The binder covers a patch near the N-terminus of a bacterial dTDP-4-dehydrorhamnose 3,5-epimerase: the first strand of the chain, a nearby helix and the loop that follows it. Hydrophobic side chains sit here alongside acidic ones. The binder is a 117-residue nanobody, numbered sequentially rather than by an antibody scheme. Nothing here has been made or tested, and all structures and binding effects are computed.

Target sequence: MFLITCKKYNDKRGYFIESYNREEFASIDVNNIFVQDNLSFSLKAGTIRGLHFQKGSFEQSKLLKVISGSILDIFVDIRQDSPNFGKHFSYNLNSESGSLLIPRGFAHGFCSLEDNTLISYKVDNFYNKESESGIIWSDPDLNIKWPEFGNYEISEKDKELLSLKELIK

Starting design: DVQLVESGGGVVQPGGSLRLSCVASGYSISVLSLGWYRQAPGKEREKVAHINRRGITLYADSAKGRFTISRDESKNTVYLQMNSLRPEDTAAYYCRAKLLSTKVIYWGQGTLVTVSS

In silico complex, binder last:
Amino acid sequence: MFLITCKKYNDKRGYFIESYNREEFASIDVNNIFVQDNLSFSLKAGTIRGLHFQKGSFEQSKLLKVISGSILDIFVDIRQDSPNFGKHFSYNLNSESGSLLIPRGFAHGFCSLEDNTLISYKVDNFYNKESESGIIWSDPDLNIKWPEFGNYEISEKDKELLSLKELIK
Amino acid sequence: DVQLVESGGGVVQPGGSLRLSCVASGYSISVLSLGWYRQAPGKEREKVAHINRRGITLYADSAKGRFTISRDESKNTVYLQMNSLRPEDTAAYYCRAKLLSTKVIYWGQGTLVTVSS
């Protein structure tokens, strides 16, 4: 996982930022060919999305930026030969944090920390329904310390995901 | 050819700070993409941070929030400010330059950082 910071040009109208430039990113060894851009808007703080990944030849790297609001971002190493297999990592991100490059082989999710949180992310492989998979947000072995919101907004699909232990059986 | 000379390594206690410097010669850093890598004993060399001519920075997970890469064209130098050092930061630190026109990569000889109590 890598954090990338681009220059923000401010004036009285607001700001301009080149949030992605293929040549400039290639110069710092970010050589991904991004093919699909996604937006995610979370109305309420405490919205959990994930943990998601795509299997096999449809694995994705993600370049994620918070546009407005803030998130706790979570990734779980699911590379079978990794010494960190099954470990999770967390980062607080907001619109000033730069962009997060998440390599292939990680399950990814986040929790919105503010109402009206908007994120954008690029992926280097197309959506593929048959390769979709995920890990339940509440996996007892991962034991992710989600922010305390009393109630979380979670889709029925995400509530029905398997634990990591069940996925590797 | 590009020559890179690192300095600023040393022995420091946990929680301490060091500033590494890498002076480039042969080319202005305005035409180089610059980075810091490290190699701990028995481990593969790993990326720590990069900066390009436009000031776009990249940080590895291990460096995020503690290390800052910067550059000074007037001194033809790239820096790595390392704060809140931990024993796991103990490694040889290498400066890397990529000449943008040829994509050839050049390495410095390294500077040793030891973090121990």

At the start, the binder's CDR2 runs along the target's strand, with backbone hydrogen bonds from Thr57 to target Thr5 and from Tyr59 to target Leu3. Binder Leu58 rests against target Phe2, Ile4 and Ile28. Binder Ser33, Asn52, Arg53 and Arg54 face the helix around target Glu24 and Ser27, while Arg96 and Lys98 in CDR3 pair with target Asp29. Every edit below is to the binder, and the starting design is the first running best.

## Variant 1: positions 54 and 56

Given Arg54 to Lys and Ile56 to Thr, predicted binding stays about level. In CDR2, Lys54 keeps the salt bridge to target Glu24 but loses the one to Glu18. The smaller Thr56 holds on to target Cys6 and lets go of Glu24. Around target Asp29, binder Tyr37 and Lys47 gain hydrogen bonds while Lys98 loses its salt bridge, so gains and losses may cancel. The starting design stays.

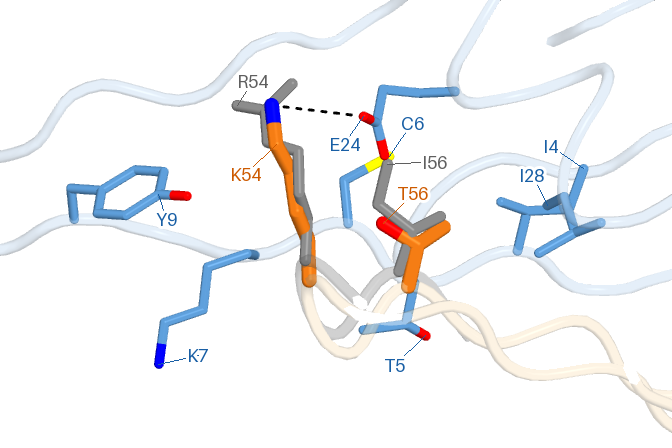
Ile56 to Thr and Arg54 to Lys near target Cys6 and Glu24, with old side chains gray, new ones orange and target residues blue. Throughout, dashed lines are the polar contacts of just the one model drawn; the text follows the consensus of the predictions, so the two can differ.

## Variant 2: positions 52 and 96

If Asn52 to Asp and Arg96 to Phe go ahead, the running best is predicted to remain the far better binder. Asn52 hydrogen-bonds to target Glu24 and Ser27. Asp keeps the Ser27 bond but puts a negative charge beside Glu24, and Phe96 gives up the salt bridge to target Asp29 with no stable contact in return. Both edits plausibly suit an acidic surface poorly.

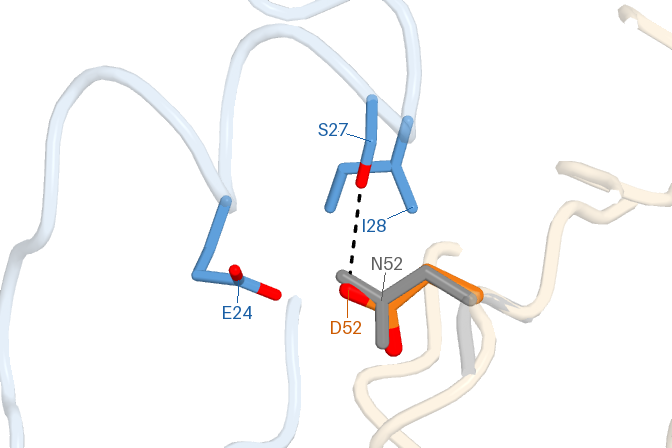
Asn52 to Asp beside target Glu24, Ser27 and Ile28.

## Variant 3: positions 52 and 96

So, Asn52 to Ile with Arg96 to Gly versus the running best: the variant is predicted to bind far more weakly. It has no reliable modelled placement, so its contacts cannot be read. Ile cannot make Asn's side-chain hydrogen bonds and Gly cannot form a salt bridge, which suggests that removing these polar anchors is costly even without adding a negative charge.

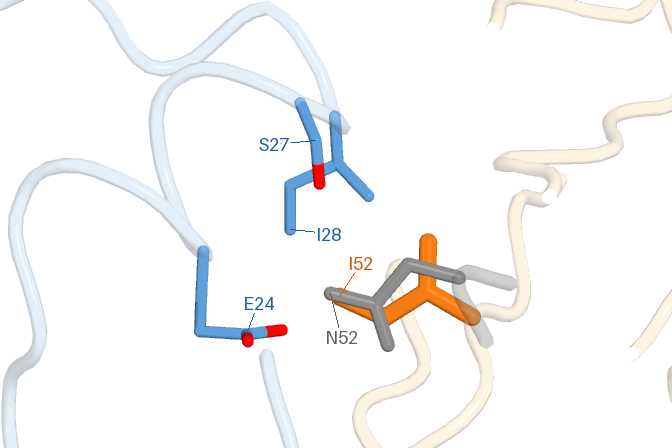
Asn52 to Ile with target Glu24, Ser27 and Ile28.

## Variant 4: positions 58 and 59

Taken together, Leu58 to Val and Tyr59 to Ser weaken predicted affinity. Val58 still meets target Phe2, Ile4 and Ile28, and Ser59 keeps the backbone bond to target Leu3, although binder Lys64 comes away from Leu3. The contacts explain little here. Smaller side chains may simply fill the space along the strand less well.

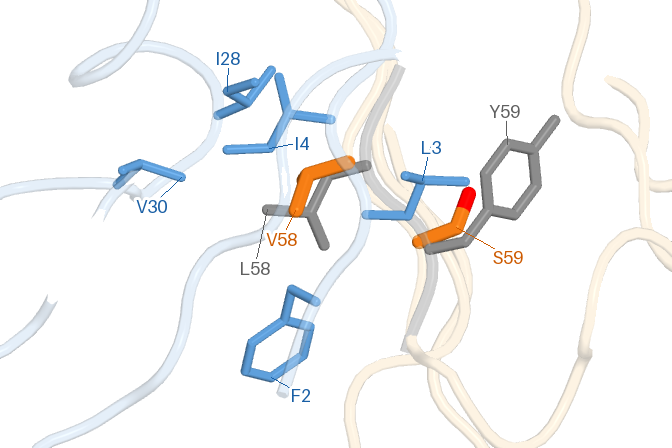
Leu58 to Val and Tyr59 to Ser along target Phe2, Leu3 and Ile4.

## Variant 5: positions 33 and 54

The variant with Ser33 to Arg and Arg54 to Ile should bind far less tightly than the running best, and its position on the target is uncertain. Ser33, in CDR1, lies directly against target Ser27, where Arg may be too bulky. Ile54 also removes the charge that pairs with target Glu18 and Glu24. Either could be responsible.

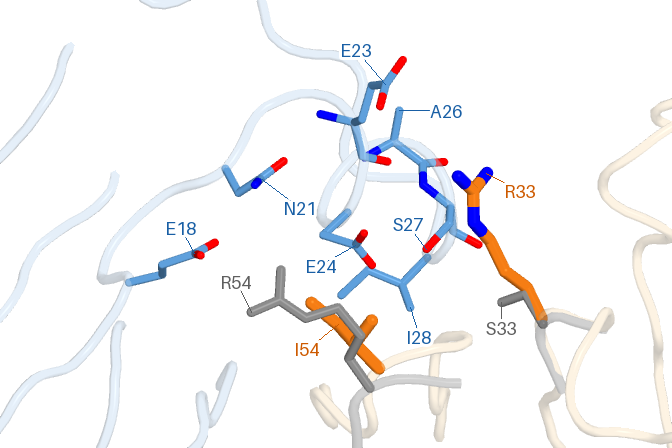
Arg54 to Ile and Ser33 to Arg, overlaid on the earlier design's pose near target Glu18, Glu24 and Ser27.

## Variant 6: positions 51, 58 and 59

What Ile51 to Gln, Leu58 to Gln and Tyr59 to Phe produce is much weaker predicted binding. Position 51 only grazes target Ile28 either way, and Phe59 retains the backbone bond to target Leu3. Gln58, however, loses target Phe2, and binder Asp61 loses its backbone bond to target Met1. A polar amide in a hydrophobic patch is a likely culprit, though the other edits may contribute.

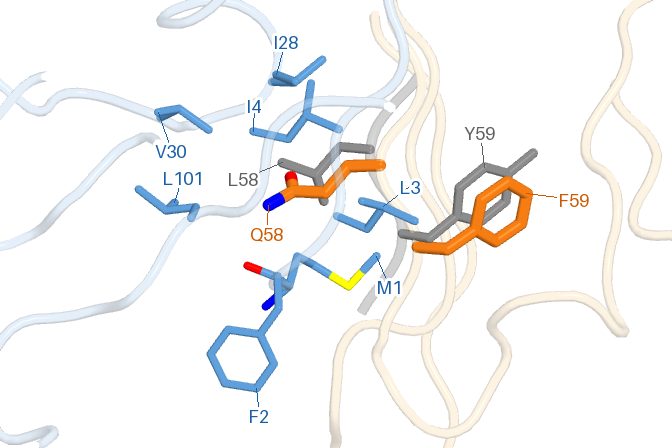
Leu58 to Gln and Tyr59 to Phe beside target Met1, Phe2, Leu3, Ile4 and Ile28.

## Variant 7: positions 50, 54 and 100

With His50 to Asn, Arg54 to Lys and Leu100 to Val, predicted binding rises. Asn50 sits against target Ile28 as His did, Lys54 keeps Glu24 while dropping Glu18, and position 100 still only brushes target Ser27.

The gains are in the framework: binder Tyr37 hydrogen-bonds to target Asp29, and Lys47 adds a salt bridge to Asp29 and a bond to the backbone of Ile28. Perhaps the smaller Asn50 lets this face settle closer, but no edit is isolated. All three carry forward in the new running best.

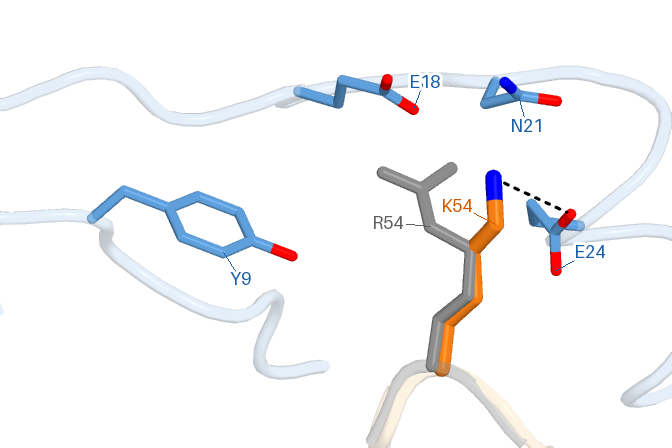
Arg54 to Lys near target Tyr9, Glu18, Asn21 and Glu24.

## Variant 8: positions 56 and 98

If Ile56 to Thr and Lys98 to Leu go in, the running best is roughly matched in predicted binding. Thr56 keeps target Cys6 but loses Glu24 and Phe25. Leu98 gives up the salt bridge to target Asp29 and a backbone bond to Ala26, and only skims Ser27. Hydrogen bonds from binder Ser33, Lys47 and Asn50 rearrange, possibly compensating. Neither edit is kept.

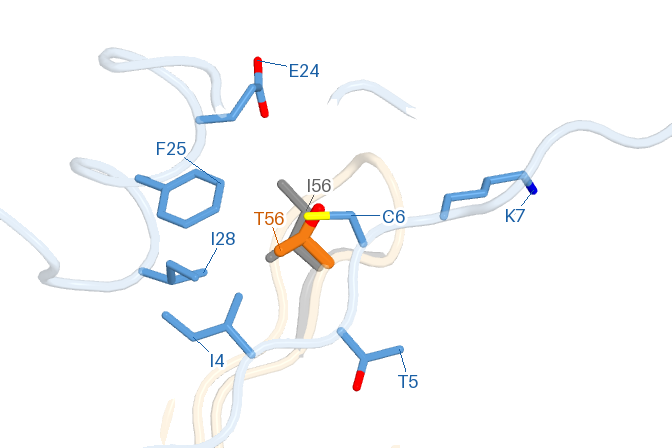
Ile56 to Thr among target Cys6, Glu24 and Phe25.

## Variant 9: positions 56 and 59

Now Ile56 to Thr with Tyr59 to Asp versus the running best: the variant is expected to bind more weakly. Thr56 again retains only target Cys6. Asp59 keeps the backbone bond to target Leu3, but binder Lys64 loses Leu3 and Lys98 loses its bond to target Ala26. Since Thr56 appears in two level variants, suspicion falls on Asp59. Tyrosine may help support this stretch of the binder, even though its bond to the target uses only the backbone.

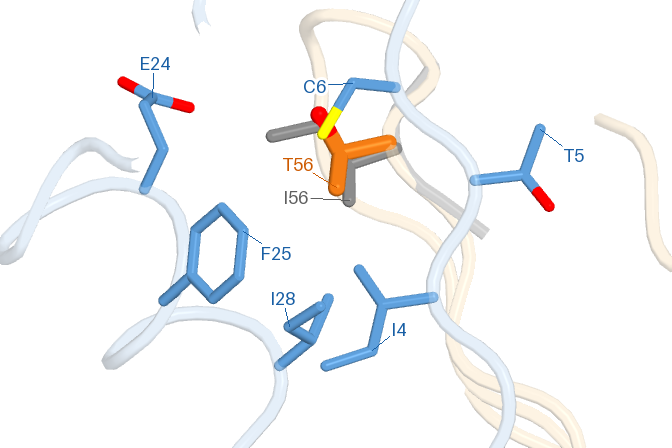
Ile56 to Thr with target Ile4, Cys6, Glu24 and Phe25.

## Variant 10: positions 53 and 98

The pair Arg53 to Asn and Lys98 to Leu improves predicted affinity. Arg53 has no persistent target contact in the running best, and neither does Asn. Leu98 trades its hold on target Asp29 and Ala26 for packing against Ser27. Meanwhile, binder Arg96 packs against Asp29 and Lys103 gains a salt bridge to target Glu23, although Asn52 loses its bond to the Glu24 backbone.

With binder Lys47 and Arg96 already serving Asp29, Lys98's charge seems dispensable. Leu98 also appears in a level variant, so the gain may depend on the combination. Both edits join the running best.

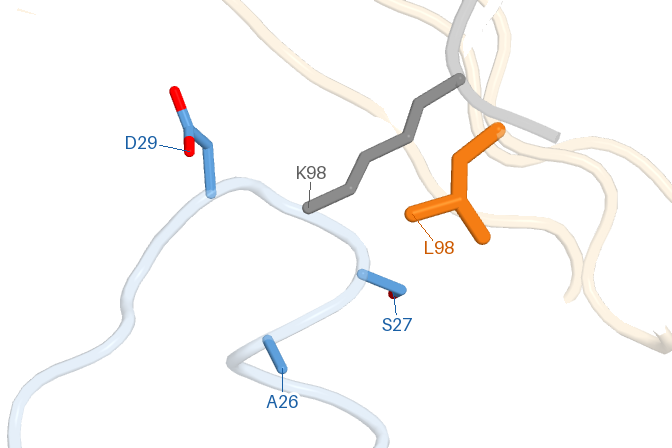
Lys98 to Leu beside target Ala26, Ser27 and Asp29.

## Variant 11: positions 50 and 96

The Asn50 to Pro, Arg96 to Asn variant should bind far less tightly than the running best. Pro50 still touches target Ile28, but the short, neutral Asn96 loses both the packing and the salt bridge with target Asp29. That fits the earlier losses on replacing Arg96, though proline could also distort the binder's strand.

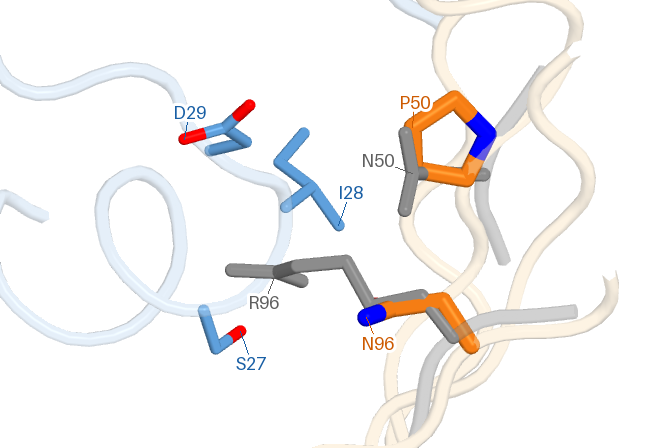
Asn50 to Pro and Arg96 to Asn facing target Ser27, Ile28 and Asp29.

## Variant 12: positions 55 and 56

What Gly55 to Leu and Ile56 to Val yield is essentially unaltered predicted binding. Leu55 makes only glancing contact with target Thr5 and Lys7. Val56 exchanges Ile's packing on target Cys6 and Glu24 for light touches nearby. This part of CDR2 appears tolerant, and the running best stands.

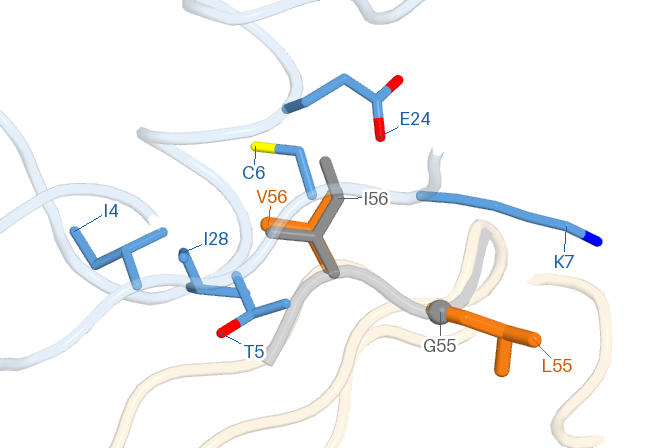
Ile56 to Val and Gly55 to Leu near target Thr5, Cys6, Lys7 and Glu24.

## Variant 13: positions 52 and 59

Given Asn52 to Trp and Tyr59 to Trp, predicted binding drops sharply. Trp52 still hydrogen-bonds to target Glu24 but loses Ser27 and Ile28, and binder Ile56 shifts from target Cys6 to Ile28. Trp59 preserves the backbone bond to target Leu3. The large ring at 52 probably fits poorly against the helix, though Trp59 may share the blame.

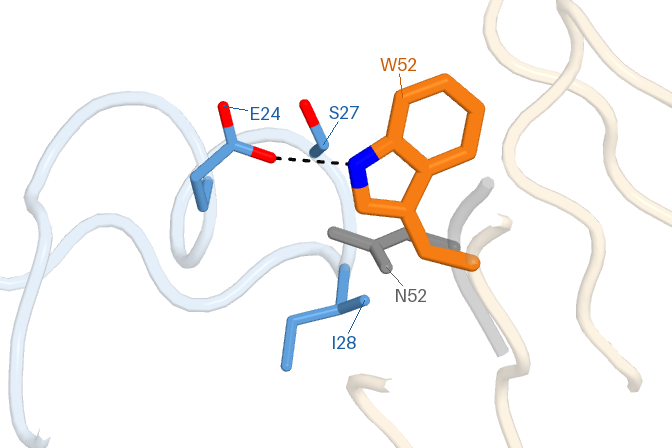
Asn52 to Trp against target Glu24, Ser27 and Ile28.

## Variant 14: positions 52, 58 and 98

If Asn52 to Ser, Leu58 to Asp and Leu98 to Ile go ahead, the running best is expected to stay far ahead. No dependable pose emerges, so any explanation is tentative. Asp58 would put a charge among target Phe2, Ile4 and Ile28, and Ser52 may be too short to bridge target Glu24 and Ser27. The effect of Ile98 cannot be separated out.

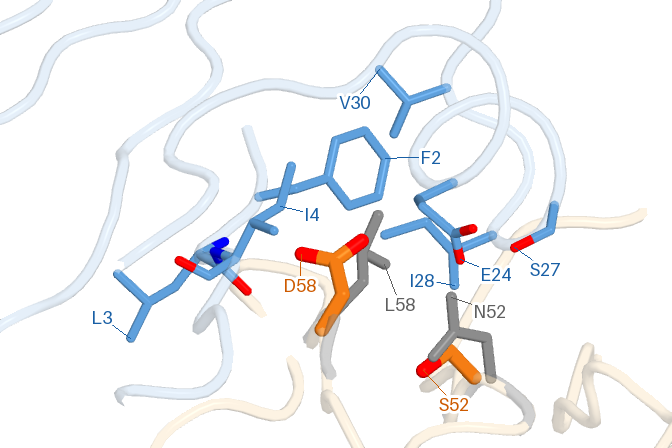
Leu58 to Asp and Asn52 to Ser, overlaid on the earlier design's pose near target Phe2, Ile4, Glu24, Ser27 and Ile28.

## Variant 15: positions 52 and 58

So, Asn52 to Gln with Leu58 to Ile versus the running best: the variant binds far more weakly in the prediction. Gln52 keeps target Glu24 and Ile28 but misses the hydrogen bond to Ser27. Ile58 meets the same target residues as Leu. These modest contact changes hardly explain so large a drop, which suggests that exact length or branching matters at one or both positions.

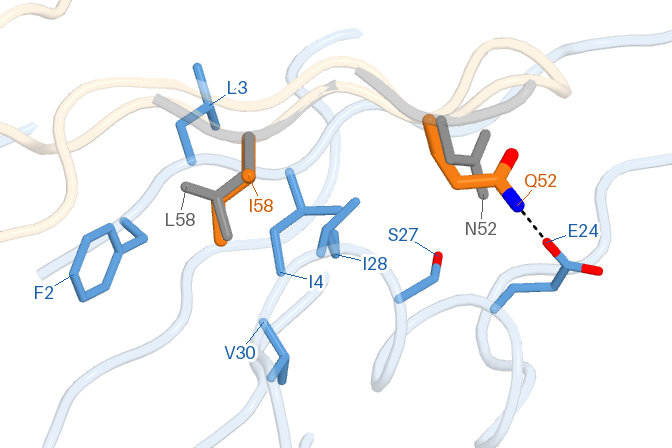
Leu58 to Ile and Asn52 to Gln with target Phe2, Ile4, Glu24, Ser27 and Ile28.

## Variant 16: positions 33 and 55

Together, Ser33 to Ala and Gly55 to Leu improve predicted affinity. Ala33 loses the hydrogen bond to the backbone of target Ser27 but still packs against that residue. Leu55, like Gly, only grazes target Thr5. No new contact accounts for the gain. A methyl group may suit the close approach to the helix better than a hydroxyl, but neither edit is tested alone. Both are kept.

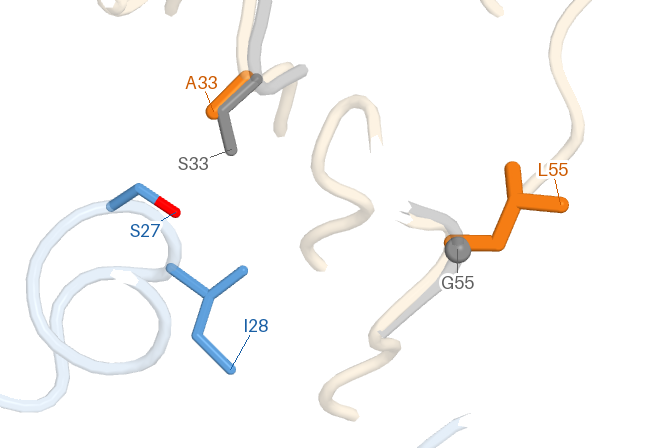
Ser33 to Ala and Gly55 to Leu, shown with target Ser27 and Ile28.

Variant 16 is the overall best, predicted to bind far better than the start and with a confidently modelled interface. It carries Ser33 to Ala, His50 to Asn, Arg53 to Asn, Arg54 to Lys, Gly55 to Leu, Lys98 to Leu and Leu100 to Val.

Final design: DVQLVESGGGVVQPGGSLRLSCVASGYSISVLALGWYRQAPGKEREKVANINNKLITLYADSAKGRFTISRDESKNTVYLQMNSLRPEDTAAYYCRALLVSTKVIYWGQGTLVTVSS

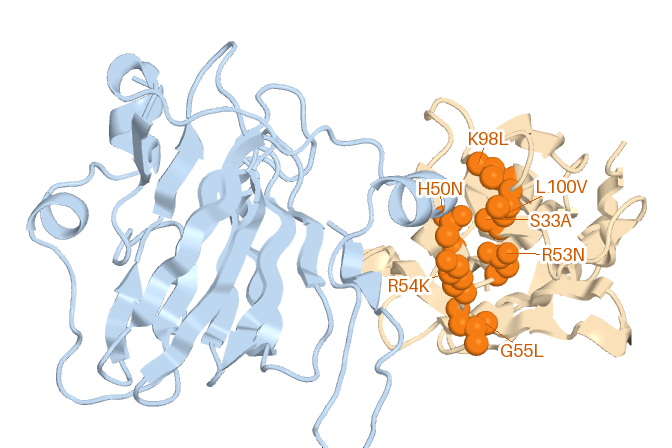
The whole final complex, with the target pale blue, the binder pale orange and side chains that differ from the start as orange spheres.

For this target, the predictions favor backbone pairing from binder positions 57, 59 and 61 to target Thr5, Leu3 and Met1, with Tyr retained at 59 and Leu at 58 against target Phe2, Ile4 and Ile28. On the helix they favor Asn52 bridging target Glu24 and Ser27, a positive side chain at 54 for Glu24, and Lys103 near Glu23. Target Asp29 is best served by binder Arg96, supported by Tyr37 and Lys47. Compact residues at 33 and 50 and Leu at 98 suit the best design, while 55 and 56 allow some variety.

The predictions argue against bulk at 33, polar or charged groups at 58, acids at 52 or 59, and loss of the charge at 96. Every variant that replaces Asn52, Leu58, Tyr59 or Arg96 fares worse, so although those edits always come in combination, these are the residues to leave in place.